Researcher: Which surface does this nanobody cover on its target, an HMA domain-containing protein from Acidihalobacter?

Target: MQSFELQIGSMHCNGCALRLEQMLKRVSGVSAVKVSYQDGQARLIIDPDATSPEKLVALVTDAGFTAKTTLEGRRHDEHRT

Starting nanobody: QVQLQESGGGLVQAGGSLRLSCAASGSTDGIKFTDWDRQAPGKQRELVATINDYGATNYADSVKGRFTISRDNAKNTVYLQMNSLKPEDTAVYYCNADVLRPRAELEDYWGQGTQVTVSS

Modelled complex:
Amino acid sequence: MQSFELQIGSMHCNGCALRLEQMLKRVSGVSAVKVSYQDGQARLIIDPDATSPEKLVALVTDAGFTAKTTLEGRRHDEHRT
Amino acid sequence: QVQLQESGGGLVQAGGSLRLSCAASGSTDGIKFTDWDRQAPGKQRELVATINDYGATNYADSVKGRFTISRDNAKNTVYLQMNSLKPEDTAVYYCNADVLRPRAELEDYWGQGTQVTVSS
């Protein structure tokens, strides 16, 4: 299981946050989600074999919000694999 | 369930430093995110810094480069190192934790807060 956080823009009311939360709960590989209107964020626990932060950013963007990952994983060094 | 106890607040002059501690007790195995928030009188509570269970961190723009969140897993304690303090950092600082519950829900728990006062 992997935890991560998204910063969410264009959320204009608590109803938007609840709808986004319900949408994300239905995605295969999402184990838990909490969306906060006040903090403009979504917190997710996922199965990284079934989904990814990148796929979830795309879904949130397709739903009409802006999103970026705010808890990034490890840095990648291009000279090491 | 989970109890959080903040400590380390106090009075400090501008430019000074403080380290806040948030000690967690109870059923701590499910903690996935730990935050520091702050609230100044008459203002909305502001998220200051976050650390998740694998050690990734994020900060409010107003504190980037000055504040560092860290965790000591052996002590179940999360720290906020606050450097280059400004009068506008004056607030009650709260620790909170998002805990994964059996129904796949994240439930938040809050400490009672510690006062930080930065004088000019």
């Amino acid at each position: 299981m992997q935890s991560f956080e998204l910063q969410i823009g264009s959320m204009h009311c608590n109803g938007c946050a609840l709808r986004l939360e319900q949408m994300l709960k239905r995605v295969s590989g999402v184990s838990a989600v909490k969306v906060s209107y006040q903090d403009g964020q979504a917190r997710l626990i996922i199965d990284p074999d079934a989904t990814s932060p990148e796929k979830l950013v795309a879904l949130v963007t397709d739903a009409g919000f802006t999103a970026k990952t705010t808890l990034e994983g490890r840095r990648h060094d291009e000279h090491r694999t | 369930q989970v109890q959080l106890q903040e400590s380390g607040g106090g009075l400090v002059q501008a430019g000074g430093s403080l380290r806040l501690s948030c000690a967690a007790s109870g059923s701590t195995d499910g903690i996935k995110f730990t935050d520091w928030d702050r609230q100044a009188p008459g203002k909305q509570r502001e998220l200051v810094a976050t650390i998740n269970d694998y050690g990734a961190t994020n900060y409010a723009d107003s504190v980037k480069g000055r504040f560092t969140i860290s965790r000591d897993n052996a002590k179940n304690t999360v720290y906020l190192q606050m450097n280059s303090l400004k009068p506008e950092d004056t607030a009650v600082y709260y620790c909170n934790a998002d805990v994964l519950r059996p129904r796949a829900e994240l439930e938040d728990y809050w400490g009672q807060g510690t006062q930080v006062t930065v004088s000019s």

Modeller: It covers a face of strands and neighbouring loops, where the target's charged Lys34 and Arg43 lie among hydrophobic Phe4, Ile45 and Leu71. Numbering is sequential along each chain, not an antibody scheme. All structures, and all judgements of stronger, weaker or unchanged binding, are computed rather than measured.

Researcher: Does Asp98Pro, in the binder's CDR3, disrupt association?

Modeller: Yes, severely, by prediction. Asp98 forms salt bridges with target Lys34 and Arg43, whereas the variant has no reliable placement. Proline offers no polar partner and may distort the loop.

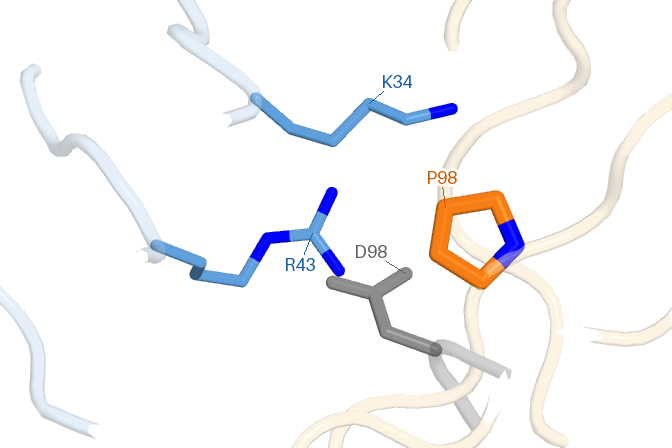
Asp98Pro near target Lys34 and Arg43, with the old side chain gray, the new one orange and target residues blue. Throughout, dashed lines are the polar contacts of just the one model drawn; the discussion ignores those that don't recur across predictions.

Researcher: Is binding diminished by Phe33Met, in CDR1?

Modeller: Yes, predicted binding falls sharply. Phe33 rests against target Ser3, Phe4 and Arg43, and methionine yields no dependable complex. A flexible chain probably cannot replace the broad, flat ring.

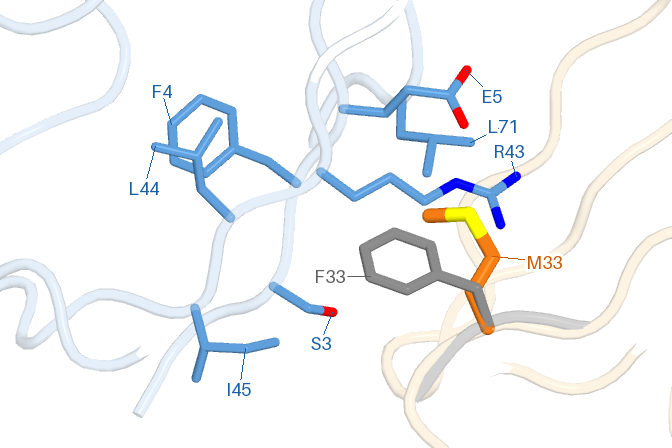
Phe33Met, overlaid on the earlier pose, near target Ser3, Phe4 and Arg43.

Researcher: Are Asp98Asn and Ala104Arg, both in CDR3, tolerated without loss of affinity?

Modeller: Yes, and predicted affinity even improves. Asn98 trades the salt bridges for a hydrogen bond to target Arg43, while Arg104 lies against target Ser31, which alanine only grazed. Binder Asp108 now pairs with target Lys34, and binder Thr57 gains a backbone hydrogen bond with target Glu72. Neither mutation can take sole credit, and both carry forward.

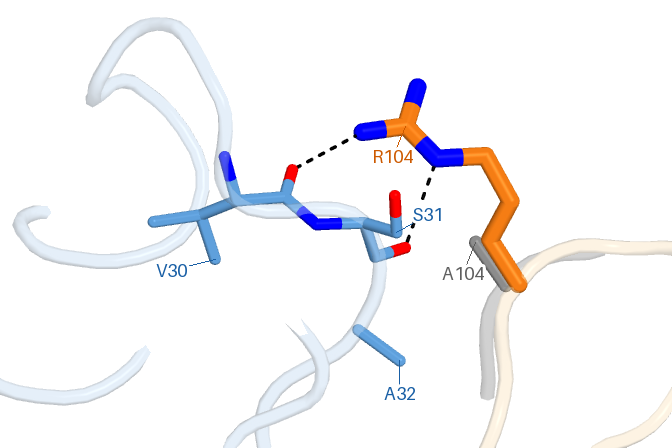
Ala104Arg beside target Val30, Ser31 and Ala32.

Researcher: Could Asn98Asp with Leu106Tyr, also in CDR3, boost binding?

Modeller: No, they likely reduce it greatly. Asn98 bonds to target Arg43 and Leu106 nestles against target Lys34, Arg43 and Ile45, but the variant's position is uncertain. The starting design accommodates Asp98, so I suspect the bulky tyrosine, though this step cannot separate them.

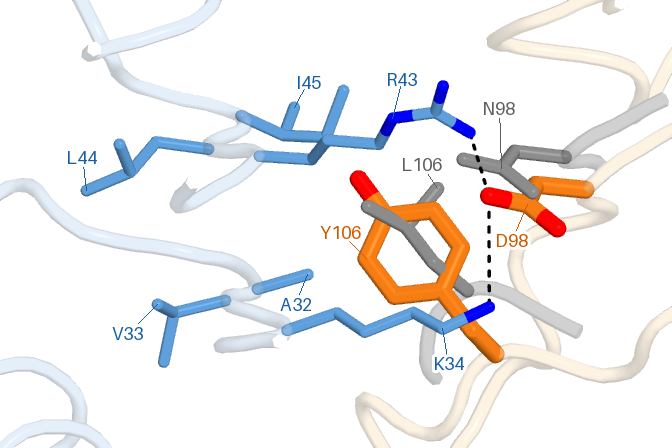
Leu106Tyr and Asn98Asp near target Lys34, Arg43 and Ile45.

Researcher: Do Tyr54Asp in CDR2 and Arg101Leu in CDR3 disrupt association?

Modeller: No, predicted association is promoted, and both are kept. Tyr54's hydrogen bond to the target's Met1 backbone and its packing on Gln2 give way to light contacts, including with target Arg74 and Arg75, which may suit a negative charge. Position 101 has no lasting contact either way, and framework contacts with target Gln38 and Asp39 disappear. The contacts do not readily explain the gain.

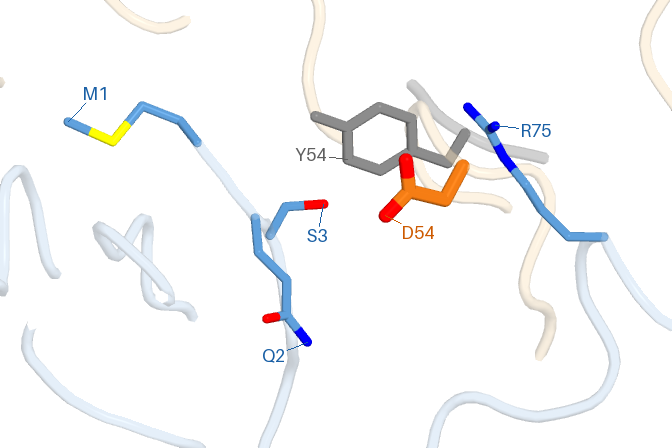
Tyr54Asp near target Met1, Gln2, Ser3 and Arg75.

Researcher: Is binding diminished in the Leu106Ala variant?

Modeller: Yes, greatly, in the model, which cannot place it with confidence. Alanine presumably leaves a gap where leucine fits against target Ile45 and the hydrocarbon stems of Lys34 and Arg43.

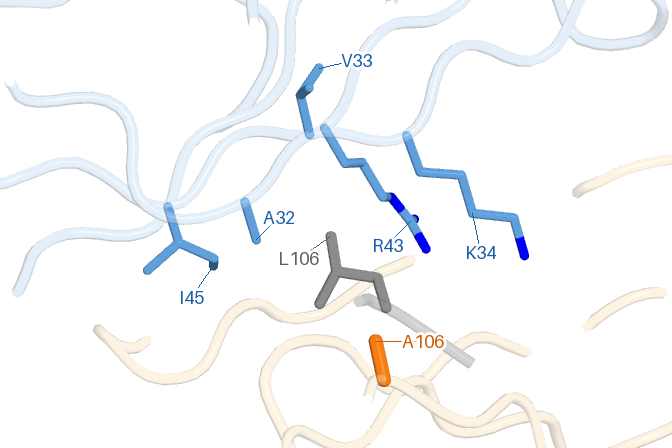
Leu106Ala, overlaid on the earlier pose, near target Lys34, Arg43 and Ile45.

Researcher: Is Leu106Val tolerated?

Modeller: No, much of the predicted affinity is lost. Valine only brushes target Ala32 and Lys34, and binder Phe33 loses its contact with target Leu71. Being hydrophobic seems insufficient without leucine's reach and shape.

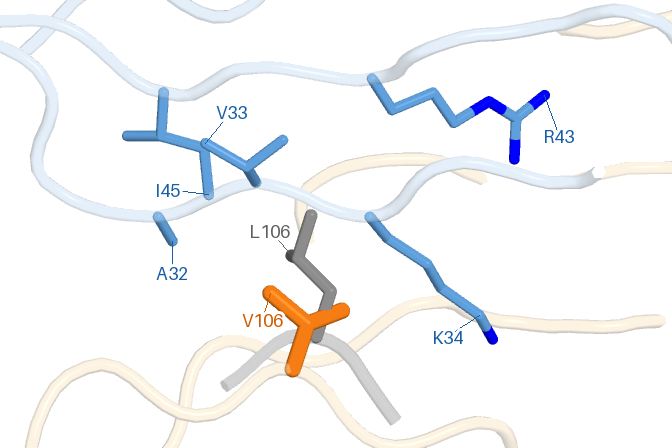
Leu106Val near target Ala32, Lys34, Arg43 and Ile45.

Researcher: Could Asp35Glu in CDR1, together with Asp54Met, boost binding?

Modeller: No, they likely weaken it drastically, and no clear binding mode emerges. Asp35 forms a salt bridge with target Arg43, which the longer glutamate may misalign. Methionine also removes a negative charge near target Arg74 and Arg75, so either could be responsible.

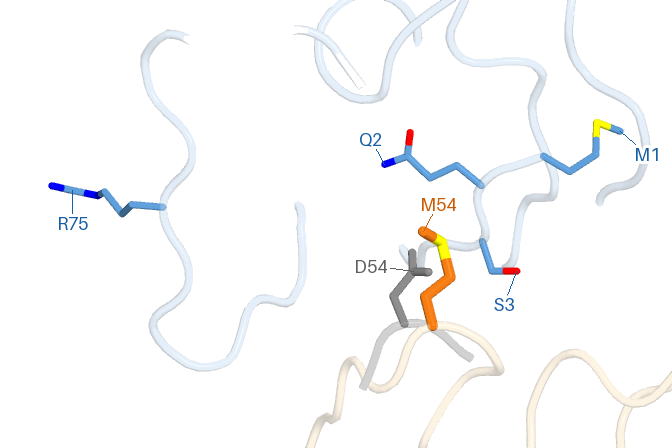
Asp54Met near target Met1, Gln2, Ser3 and Arg75.

Researcher: Do Thr57Ile in CDR2 and Arg104Leu disrupt association?

Modeller: Yes, predicted association weakens. Position 57 loses its backbone hydrogen bond with target Glu72 and just skims Leu71. Leu104 cannot reproduce arginine's hydrogen bonds to the backbone of target Val30 and Ser31. New packing between binder Leu100 and target Ile45 apparently does not compensate.

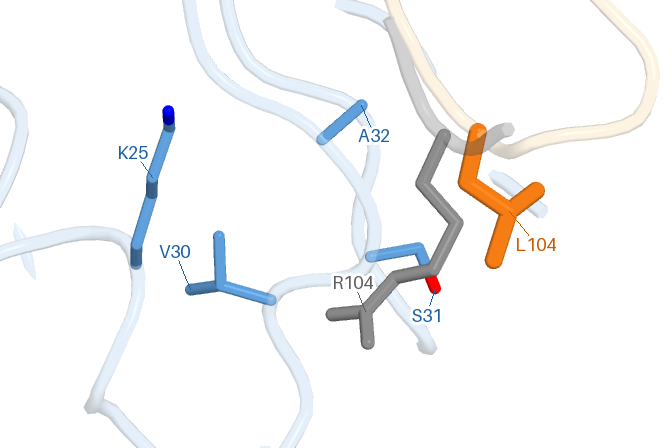
Arg104Leu near target Lys25, Val30, Ser31 and Ala32.

Researcher: Is binding diminished by Ala56Ser, in CDR2?

Modeller: Yes, the expected loss is large. Ala56 sits against target Leu71 and Arg74, and serine gives no trustworthy complex. A hydroxyl beside leucine may be unwelcome, though that hardly explains so large an effect.

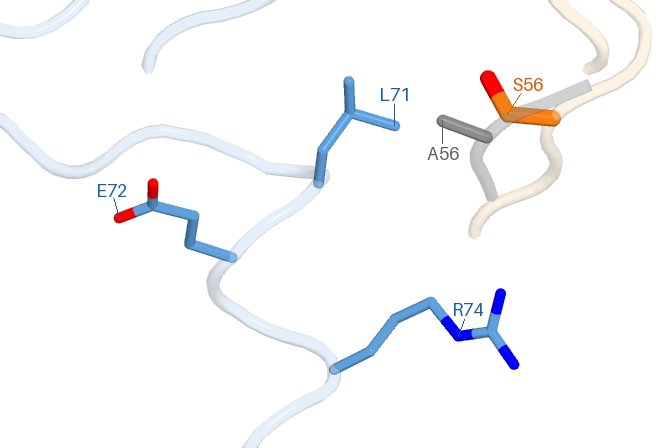
Ala56Ser near target Leu71, Glu72 and Arg74.

Researcher: Is Ala56Lys tolerated?

Modeller: Yes, with predicted affinity about unchanged. Lysine lies along target Leu71, Glu72 and Gly73, and binder Leu106 adds contact with target Ala32. Lysine's hydrocarbon stem may stand in for alanine's methyl group, as serine cannot. The best design so far keeps alanine.

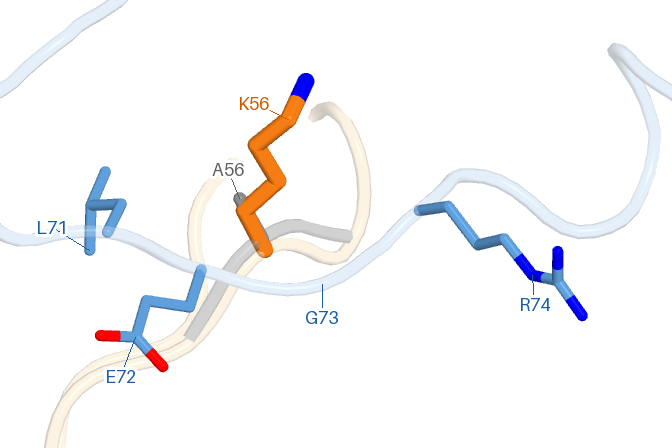
Ala56Lys near target Leu71, Glu72, Gly73 and Arg74.

Researcher: Could Asn96His, at the base of CDR3, boost binding?

Modeller: Yes, it likely does, and it carries forward. Asn96 has no persistent target contact, and histidine only just reaches target Arg43. Binder Arg45 regains its backbone hydrogen bond to target Gln38, and binder Leu106 meets target Ala32, so the benefit may be indirect.

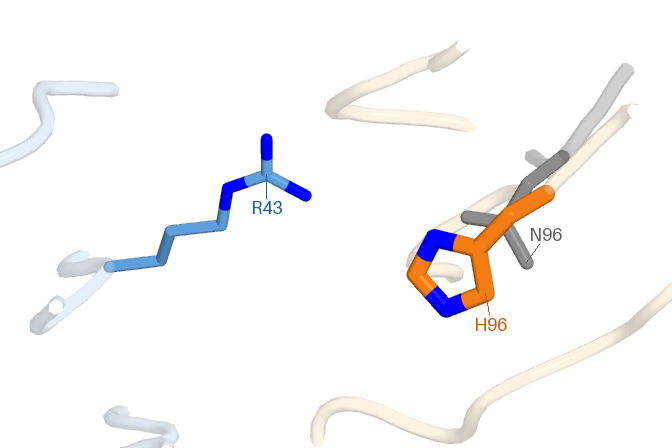
Asn96His beside target Arg43.

Researcher: Do Phe33Asn and Thr50Trp, in CDR1 and CDR2, disrupt association?

Modeller: Yes, heavily, according to the model, which finds no convincing arrangement. Phe33 and Thr50 both touch target Leu71 and Arg43, with threonine hydrogen bonding to the arginine. Asparagine removes the ring and tryptophan may crowd the site, but their effects are inseparable here.

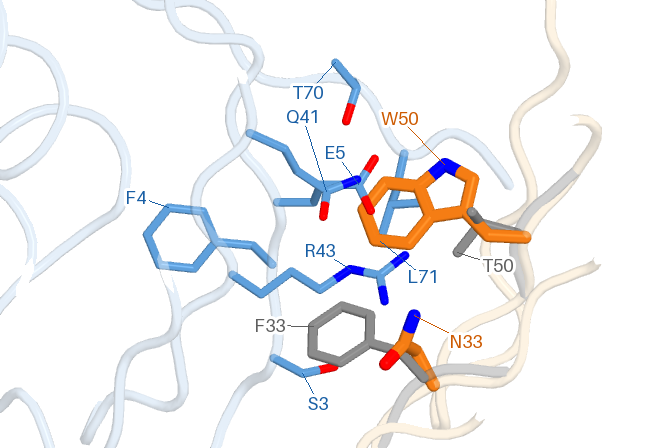
Phe33Asn and Thr50Trp, overlaid on the earlier pose, near target Phe4, Arg43 and Leu71.

Researcher: Is binding diminished by Asn52Glu, in CDR2?

Modeller: Yes, predicted binding drops steeply, with no settled pose. Asn52 hydrogen bonds to both the backbone and side chain of target Ser3 and touches Leu71. Glutamate is longer, lacks the amide donor and may be repelled by target Glu5.

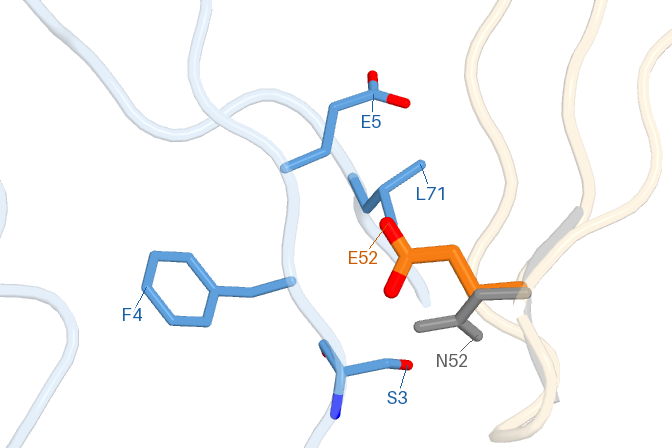
Asn52Glu, overlaid on the earlier pose, near target Ser3, Glu5 and Leu71.

Researcher: Are Asp35Ser and Thr50Ile tolerated?

Modeller: No, predicted affinity falls a long way and the placement becomes unreliable. Together they remove a carboxylate and a hydroxyl that both engage target Arg43, probably leaving it short of polar partners.

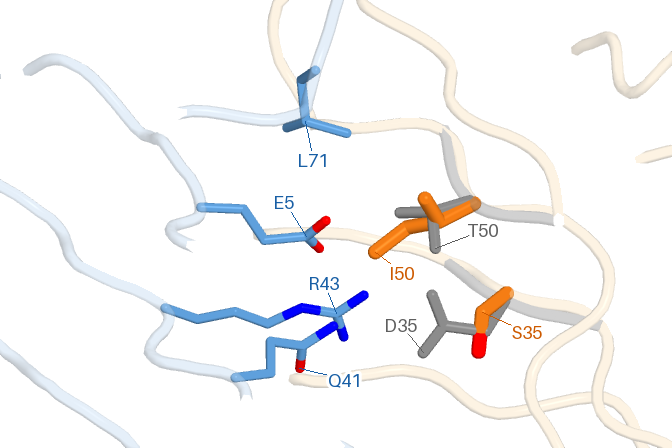
Thr50Ile and Asp35Ser, overlaid on the earlier pose, near target Gln41, Arg43 and Leu71.

Researcher: Could Phe33His boost binding?

Modeller: No, it likely reduces binding greatly, leaving no credible complex. Histidine keeps a ring but is smaller and more polar. With the methionine result, this suggests that target Ser3, Phe4, Arg43 and Leu71 favor a partner both flat and hydrophobic.

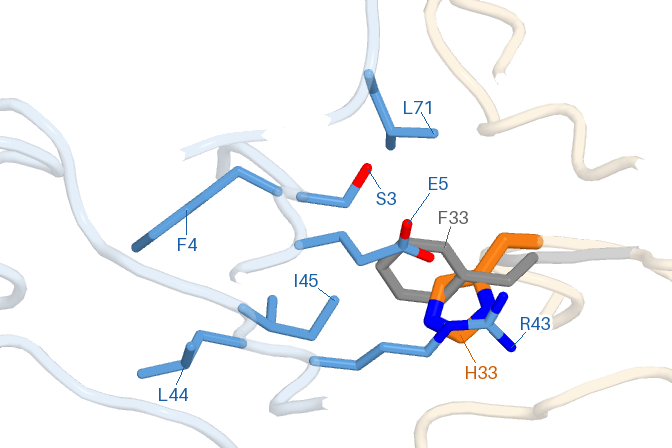
Phe33His, overlaid on the earlier pose, near target Phe4, Arg43 and Leu71.

Researcher: Does Leu106His disrupt association?

Modeller: Yes, the predicted disruption is severe, and the variant docks ambiguously. Leu106 by now contacts target Ala32, Val33, Lys34, Arg43 and Ile45. A rigid, polar ring probably fits that largely hydrocarbon surface poorly.

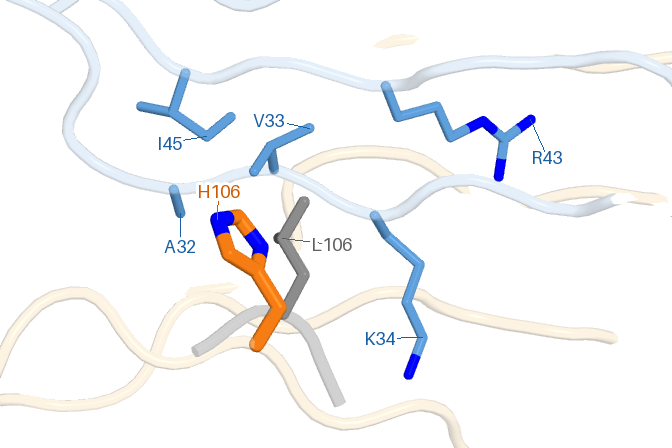
Leu106His, overlaid on the earlier pose, near target Ala32, Lys34, Arg43 and Ile45.

Researcher: Is binding diminished by Phe33Ile with Thr57Phe?

Modeller: Yes, markedly, in the prediction, with no well-defined complex. Isoleucine lacks Phe33's flat face, and Phe57 might disturb the backbone pairing with target Glu72. Earlier results at position 33 suggest that losing the ring could suffice.

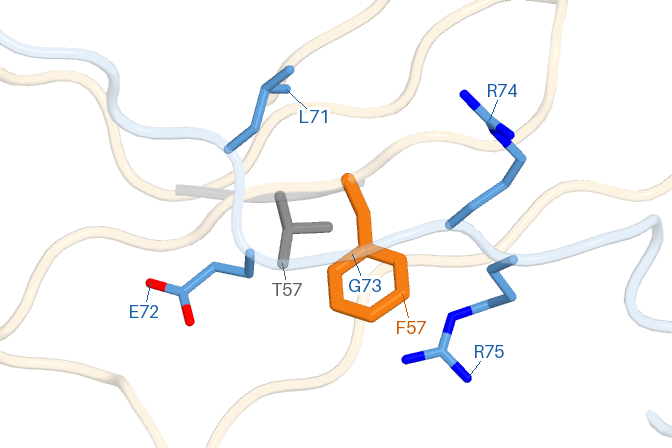
Thr57Phe near target Leu71, Glu72 and Arg74.

Researcher: Are Asp53Tyr in CDR2 and Leu100Phe in CDR3 tolerated?

Modeller: No, the computed loss of affinity is large. Phe100 presses against target Ser31, Ala32 and Ile45, more fully than leucine does, but Tyr53 loses aspartate's hydrogen bond to target Ser3. Binder Asn52 also loses its bond to that serine's backbone, and binder Ala56 and Asn58 leave target Leu71. The added packing seems not to offset a loosened CDR2.

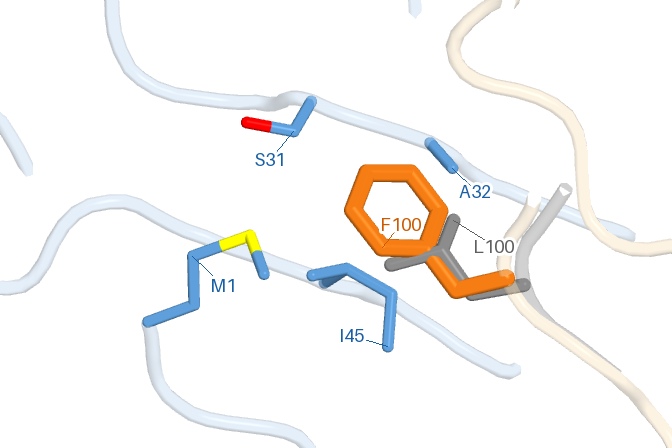
Leu100Phe near target Ser31, Ala32 and Ile45.

Researcher: Which design comes out best overall?

Modeller: The one carrying Tyr54Asp, Asn96His, Asp98Asn, Arg101Leu and Ala104Arg. It is predicted to bind far better than the start, with a confidently modelled interface.

Its sequence: QVQLQESGGGLVQAGGSLRLSCAASGSTDGIKFTDWDRQAPGKQRELVATINDDGATNYADSVKGRFTISRDNAKNTVYLQMNSLKPEDTAVYYCHANVLLPRRELEDYWGQGTQVTVSS

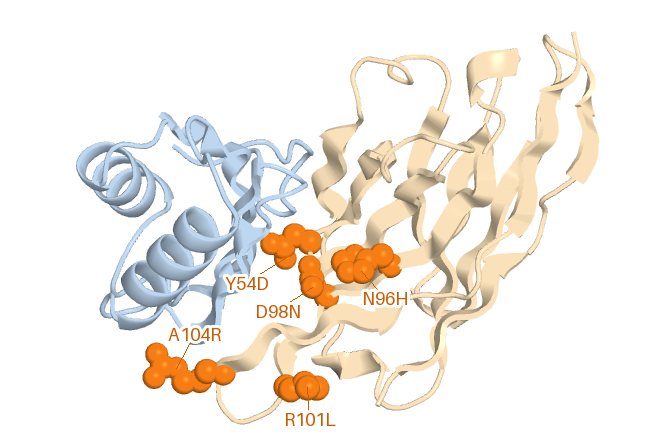
The whole final complex, with the target pale blue, the binder pale orange and side chains that differ from the start as orange spheres.

Researcher: What does this target want from a binder?

Modeller: The predictions favor two closely fitted hydrophobic anchors: phenylalanine at binder position 33, against target Phe4, Arg43 and Leu71, and leucine at 106, against target Lys34, Arg43 and Ile45. They favor compact polar partners for target Arg43, namely Asp35, Thr50 and Asn98, and hydrogen bonds from Asn52 and Asp53 to target Ser3. Around the edges, binder Thr57 pairs with target Glu72, Arg104 reaches the target backbone at Val30 and Ser31, and Glu105 and Asp108 meet target Lys25 and Lys34, respectively. Position 56 accepts alanine or lysine.

They argue against reshaping either anchor, against proline at 98, glutamate at 52 or serine at 56, and against trading hydrogen bonds for hydrophobic bulk.